# Editing a nanobody against a DUF3846 domain-containing protein

The starting design is a 124-residue nanobody that meets its target, a DUF3846 domain-containing protein, through CDR1 and CDR3. Nothing here is measured: the structures and the effects of all edits are computed.

Target sequence: MRVYGFKKDEQGFMDIENTLQAEQEFVGGLIECTVLTEEIDLVCNDEGWLIGLEPRVMIRELETIIAGDCFICRHDRQGNFKSIKDEDLELINSKVKPISEEALFKAVLLNYFGLL

Starting design: QVQLQESGGGLVQPGGSLRLSCAASGRIGIRSVMGWFRQAPGKGREFVASISSLDDSTDYTDSVKGRFTISRDNAKNTMYLQMNNLKPEDTATYYCARGPSPGGPGNAERYQHWGQGTQVTVSS

The predicted pose of the binder on its target:
Amino acid sequence: MRVYGFKKDEQGFMDIENTLQAEQEFVGGLIECTVLTEEIDLVCNDEGWLIGLEPRVMIRELETIIAGDCFICRHDRQGNFKSIKDEDLELINSKVKPISEEALFKAVLLNYFGLL
Amino acid sequence: QVQLQESGGGLVQPGGSLRLSCAASGRIGIRSVMGWFRQAPGKGREFVASISSLDDSTDYTDSVKGRFTISRDNAKNTMYLQMNNLKPEDTATYYCARGPSPGGPGNAERYQHWGQGTQVTVSS
């Protein structure tokens, strides 16, 4: 399965197995899905802030900061994960952005003081 | 943390009916599959039914088709299993489960959260 991944020092198209184990290994725990569009999900660690994962991306419309490595994939009508397409990149960039250094510092401080 | 709580199990005569409920609480993403599994004494856990959160599409194991109906109520965050024409072979502990994607109906390994189970006993 082809995804658009966000890791500490790497982002772009990546290939992972379409298995819960591979998806959990990518994010480092149990996964949760956030809807970006009707057909596109962001998949992240469901406890990323609680276990102290570093911020990776912000969801623009929600102004929500996602902690930990995460990936973007499509889904079918039944909710099964599907590969992302090359043409989806423009839409992905309109919905999410990598966390900036300033935003990372603010997020770390807020989490340290329990404000996130 | 998602938490799942089953209710509605009990003792019923053959041909009877029961309605199981699975209440979900905690942080719940909108992309999910919910399902019912059952385990009889001395047997492995088996798939019963599932429902997708996207379009309410359903799937059933063959032995319950036409007798069991899975449904959900989004306002109450609750899934149901209506069990009609119950048979002694339906006797089991019934578990509800929730996962982020089905990955194929009946694949228990796609489910991340599990209830504690409710007992259904069909006996004369």
């Amino acid at each position: 399965m082809r995804v658009y991944g966000f890791k500490k020092d790497e982002q772009g198209f990546m290939d992972i197995e379409n298995t819960l184990q591979a998806e959990q290994e990518f994010v480092g725990g149990l996964i949760e899905c956030t809807v970006l569009t009707e057909e596109i999900d962001l998949v992240c660690n469901d406890e990323g802030w609680l276990i102290g994962l570093e911020p990776r991306v912000m969801i623009r419309e929600l102004e929500t900061i996602i902690a930990g490595d995460c990936f973007i994939c499509r889904h079918d009508r039944q909710g099964n994960f599907k590969s992302i397409k090359d043409e989806d990149l423009e839409l992905i960039n309109s919905k999410v952005k990598p966390i900036s250094e300033e935003a990372l510092f603010k997020a770390v401080l807020l989490n340290y003081f329990g404000l996130l | 943390q998602v938490q799942l709580q089953e209710s509605g199990g009990g003792l019923v005569q053959p041909g009877g009916s029961l309605r199981l409920s699975c209440a979900a609480s905690g942080r719940i993403g909108i992309r999910s599959v919910m399902g019912w599994f059952r385990q009889a004494p001395g047997k492995g856990r088996e798939f019963v039914a599932s429902i997708s959160s996207l379009d309410d599409s359903t799937d059933y194991t063959d032995s319950v088709k036409g007798r069991f109906t899975i449904s959900r109520d989004n306002a109450k965050n609750t899934m149901y299993l209506q069990m009609n024409n119950l048979k002694p072979e339906d006797t089991a502990t019934y578990y509800c489960a929730r996962g982020p994607s089905p990955g194929g109906p009946g694949n228990a390994e796609r489910y991340q959260h599990w209830g504690q189970g409710t007992q259904v006993t069909v006996s004369s």

In CDR1, R27 forms a salt bridge with target E32, while R31 pairs with target D41 and lies against C33, V35 and H75. In CDR3, P100 rests on target L20 and I31, S101 on F81, and P102 on G79 and N80. Binder R110 lies along target L20 and pairs with E23. Binder Q112 sits against target L20, L30 and I31, hydrogen bonding to Q24 and the I31 backbone. This design is the first reference, and any variant that scores above the reference replaces it.

Step 1. G104S with Q112Y scores far below the reference. The variant cannot be placed on the target with confidence. G104 only grazed target N80, whereas Q112 bonded to target Q24 and I31, so a tyrosine unable to mimic that amide is the likelier culprit, though neither edit is tested alone.

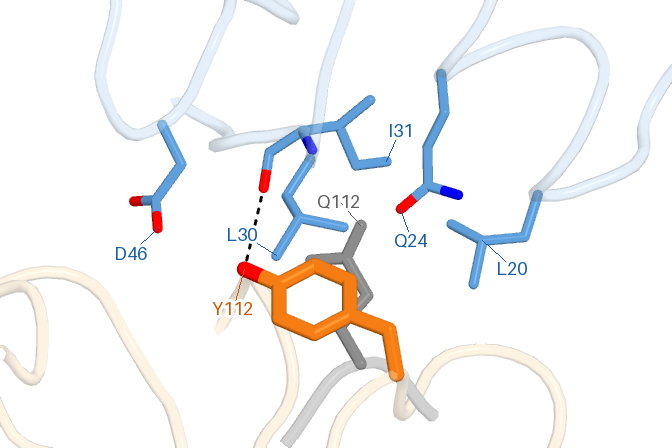
Q112Y, with the old side chain gray, the new one orange, and target L20, Q24, L30 and I31 blue. Only one of the repeated predictions is pictured each time, with dashes for its possible hydrogen bonds; only those that persist from model to model count as bonds in the text.

Step 2. P100T and P102M are predicted to weaken binding. Threonine keeps target I31 but trades L20 for C33, and methionine leaves target G79 and N80 for E23, I31 and F81. New contacts, including a salt bridge from binder R98 to target E32, do not compensate. Losing both prolines may loosen the loop.

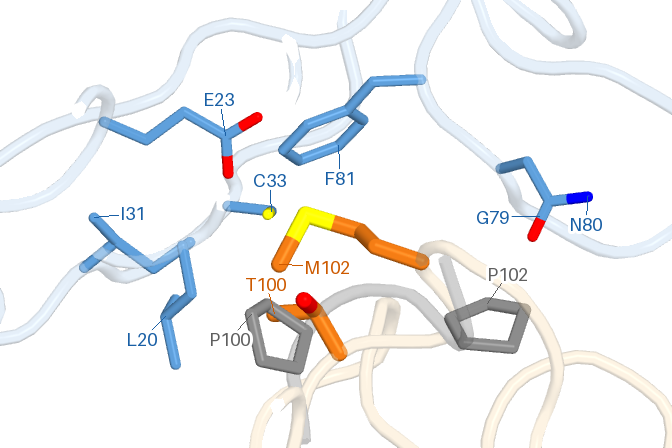
P100T and P102M near target E23, I31, C33 and F81.

Step 3. With S57R and G104T, predicted affinity rises, and both edits are carried forward. Position 57, in CDR2, has no stable target contact before or after, and T104 brushes target N80 as glycine did. The contacts do not explain the gain.

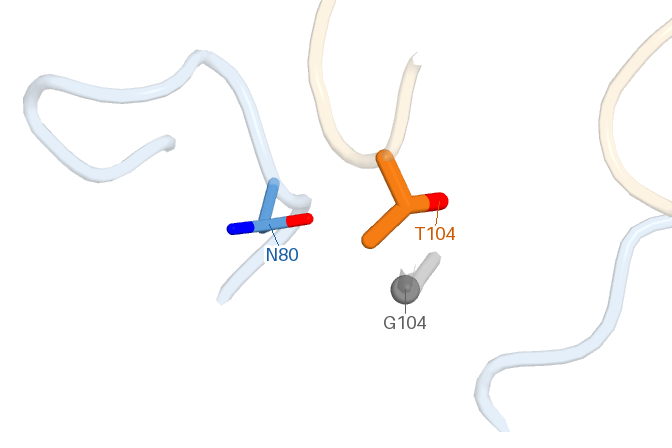
G104T beside target N80.

Step 4. R31S plus P100T scores below the reference. Serine is short and neutral, retaining target C33 but giving up V35, H75 and the D41 salt bridge, although binder L54 picks up V35. Threonine still touches target I31, so the visible loss is at binder position 31.

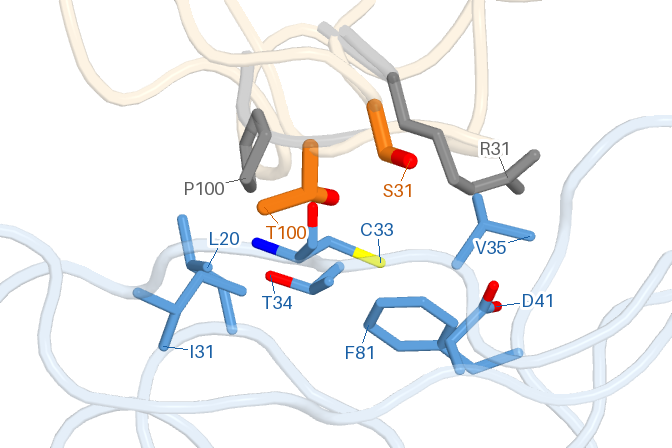
R31S and P100T with target I31, C33, V35 and D41.

Step 5. G103T and E109G lower predicted affinity. G103 made a backbone hydrogen bond to target Q78; threonine instead leans on G79, N80 and F81. Position 109 only skims target L20 either way. The turn may need a backbone shape that comes easily to glycine.

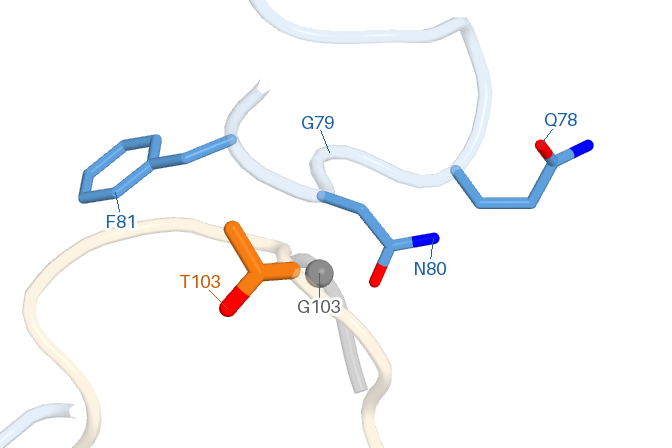
G103T against target Q78, G79, N80 and F81.

Step 6. P100F with S101W is predicted to weaken binding. Phenylalanine spreads from target I31 onto E32 and C33. Tryptophan rests on target G79, without serine's hydrogen bond to that backbone or its contact with F81. The rings may be too bulky for the loop to seat properly.

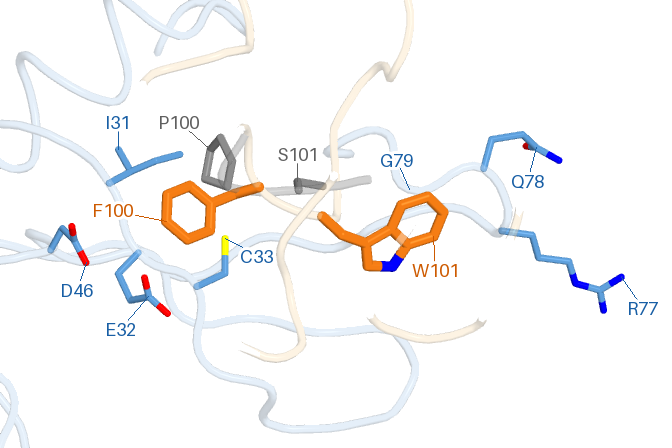
P100F and S101W near target I31, E32, C33 and G79.

Step 7. T104G and P105A score above the reference and are kept. The restored glycine bonds through its backbone to target N80, while binder S101 loses its bond to target G79. Position 105 stays free of the target. Since 104 merely reverts, alanine may help by relaxing the turn, but it is not tested alone.

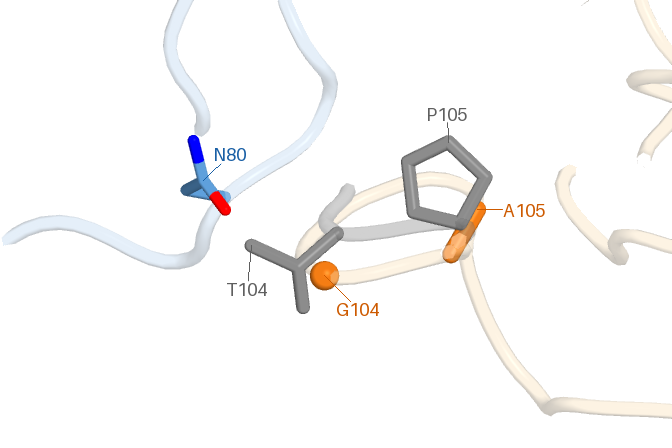
T104G and P105A near target N80.

Step 8. R57Y with P102I makes predicted affinity fall sharply. In the current reference, R57 hydrogen bonds to the backbone of target R77, and tyrosine loses that link. Isoleucine presses on target Q78 and G79, which proline only brushed, and binder R31 no longer lies against target D41. Either edit could be responsible.

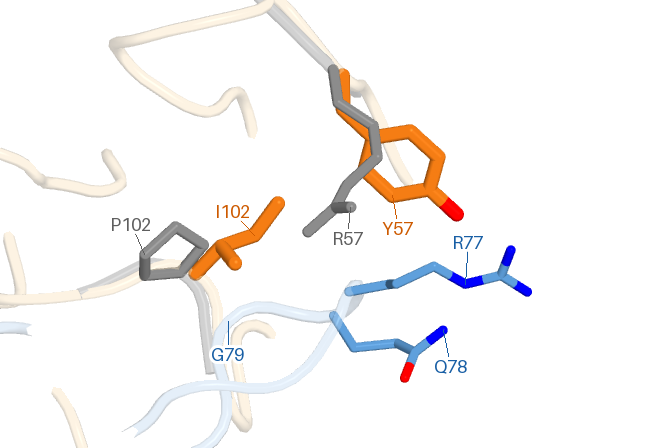
R57Y and P102I with target R77, Q78 and G79.

Step 9. S101G and R110P score far below the reference. Glycine has no side chain to offer target F81, and proline loses the salt bridge to target E23 while scarcely reaching L20. The nanobody shifts, gaining CDR1 contacts along target E32 to T34 but breaking the bond from binder G104 to target N80.

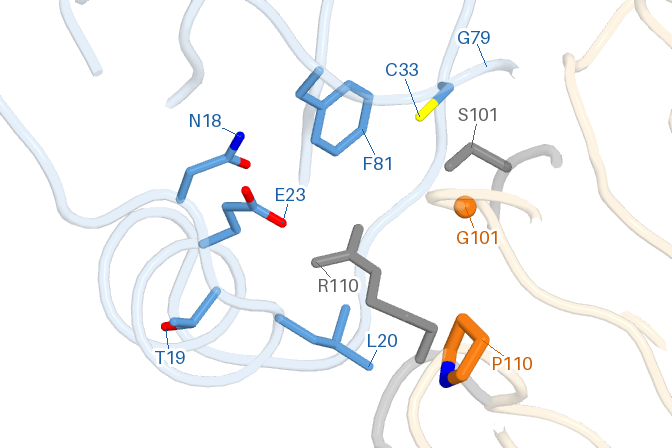
S101G and R110P with target L20, E23 and F81.

Step 10. P102L plus R110Y is predicted to weaken binding greatly. Tyrosine lies on target T19, L20 and E23 and makes hydrogen bonds there, but cannot form arginine's salt bridge. Leucine reaches target D41, H75 and F81, and may crowd binder R31, which loses its packing against D41.

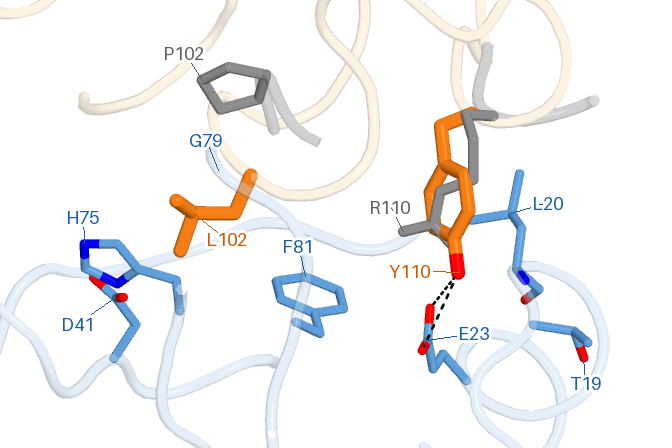
P102L and R110Y among target L20, E23, D41, H75 and F81.

Step 11. R57S with S101T scores about level with the reference, which stays. Serine drops the bond to target R77, while threonine keeps target F81 and adds C33, and binder G103 gains a backbone bond to target Q78. Gains and losses may cancel, or each may be small.

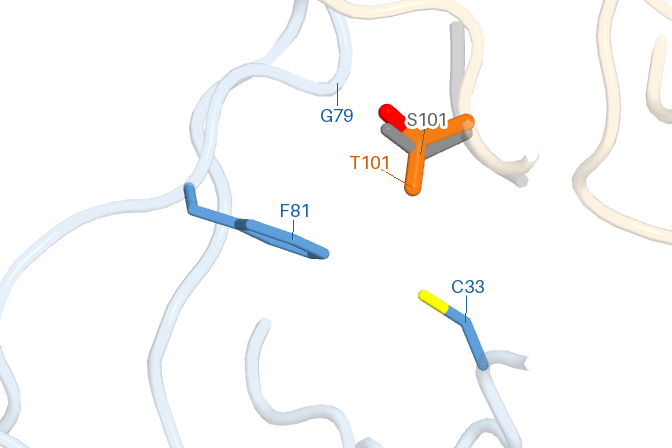
S101T near target C33, G79 and F81.

Step 12. With R31N and P102N, predicted affinity falls steeply. N31 bonds to the backbone of target C33 but abandons V35, H75 and the D41 salt bridge. N102 hydrogen bonds to target D41 and touches F81, which binder S101 releases. A neutral amide seems a poor substitute for the charge pair.

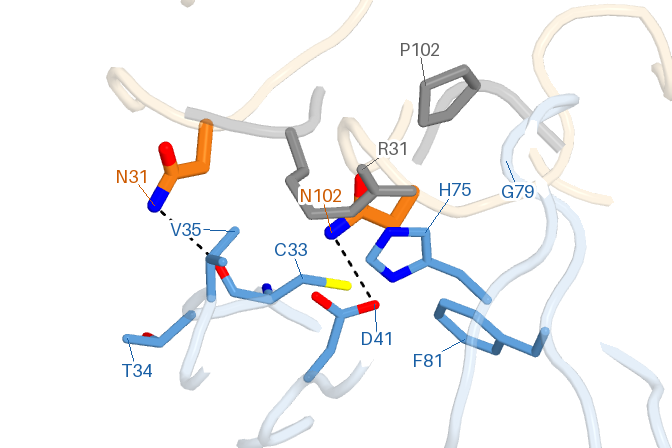
R31N and P102N with target C33, V35, D41 and F81.

Step 13. L54E and S101N are predicted to strengthen binding, giving a new reference. Asparagine keeps the contact with target F81 and adds a hydrogen bond to the G79 backbone, while binder R31 comes off target H75. Position 54 makes no lasting contact in either form. The new bond is a plausible cause, though the glutamate may contribute indirectly.

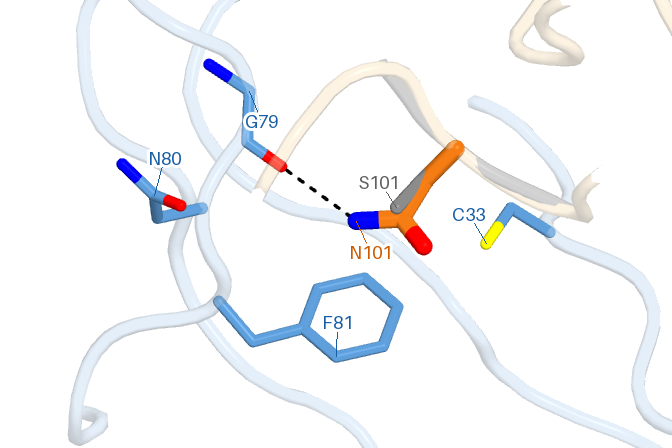
S101N beside target G79, N80 and F81.

Step 14. R31K with E109F scores below the reference. Lysine still lies on target C33 and V35 but misses the D41 salt bridge and the hydrogen bond that arginine now makes to the T37 backbone. F109, like the glutamate, hardly meets target L20. Arginine's reach and forked tip appear to matter as well as its charge.

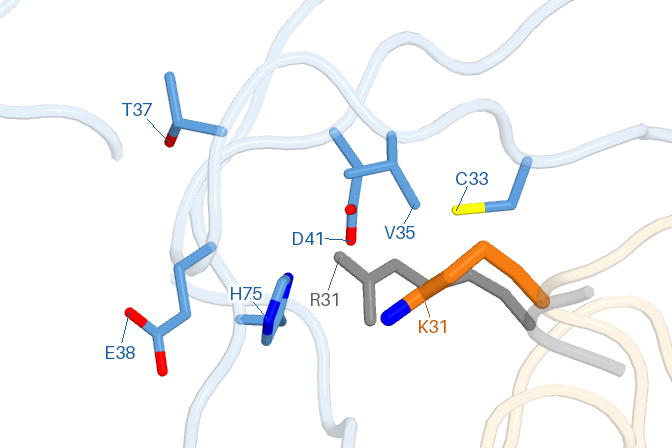
R31K with target C33, V35, T37 and D41.

Step 15. R27E and R31Y send predicted affinity far down. The salt bridges to target E32 and D41 both go, and the new glutamate probably repels E32. Tyrosine settles on target C33, T34 and V35, the nanobody moves, and binder N101 and G104 lose their hold on target G79 to F81.

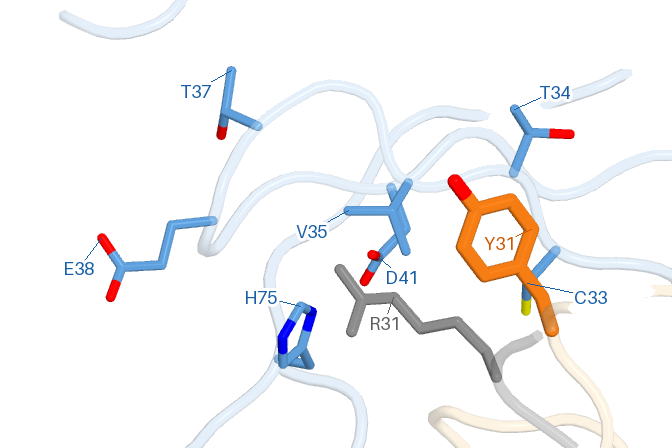
R31Y near target C33, T34, V35 and D41.

Step 16. R57W plus P100M scores far below the reference. Tryptophan exchanges the bond to target R77 for a glancing touch on Q78. Methionine contacts target I31 as proline did, yet binder N101 and G103 lose their bonds to target G79. This suggests that proline helps position the loop.

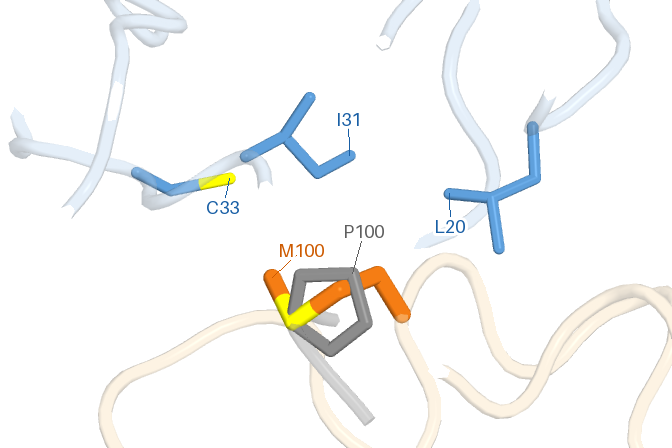
P100M with target L20, I31 and C33.

Step 17. P102Q and E109W are predicted to weaken binding severely. No reliable placement emerges, so there are no new contacts to read. P102 only skirted target Q78 and G79, and E109 target L20, so altered loop shape or added bulk seems a likelier cause than lost contacts.

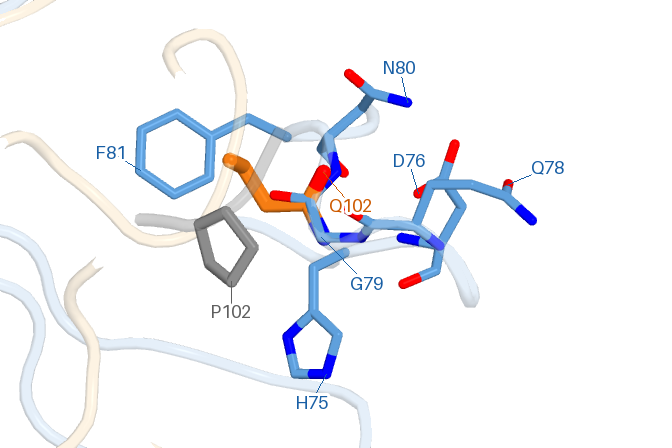
P102Q, laid onto the earlier design's pose, near target Q78, G79, N80 and F81.

The best design is the one from step 13, carrying L54E, S57R, S101N and P105A, with glycine back at 104. It scores far above the start, and its interface is predicted with confidence.

Final design: QVQLQESGGGLVQPGGSLRLSCAASGRIGIRSVMGWFRQAPGKGREFVASISSEDDRTDYTDSVKGRFTISRDNAKNTMYLQMNNLKPEDTATYYCARGPNPGGAGNAERYQHWGQGTQVTVSS

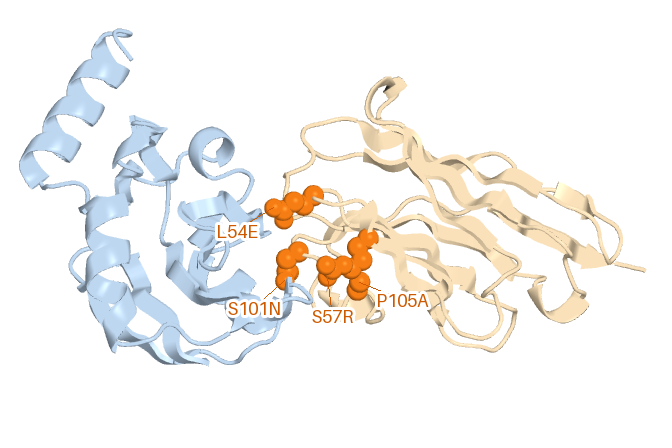
The final complex, with the target pale blue, the binder pale orange, and side chains that differ from the start as orange spheres.

The predictions favor a binder that meets this target's acids with arginines: R27 for target E32, R31 for D41 and R110 for E23. The case is strongest at 31, where every replacement, even lysine, belongs to a variant that scores lower. They also favor glutamine at 112, bonding to target Q24 and the I31 backbone. Because the edits come in pairs, all these assignments are inferences.

In CDR3, the preference is for a compact loop that hydrogen bonds along target Q78 to N80: prolines at 100 and 102, a modest polar side chain such as asparagine at 101 against target F81, glycines at 103 and 104, and alanine at 105. Arginine at 57 reaches the target R77 backbone, though serine appears tolerable there. The things to avoid are bulky replacements at 100 to 102, aromatic rings at 57, 109 or 112, and giving up a salt bridge for extra packing.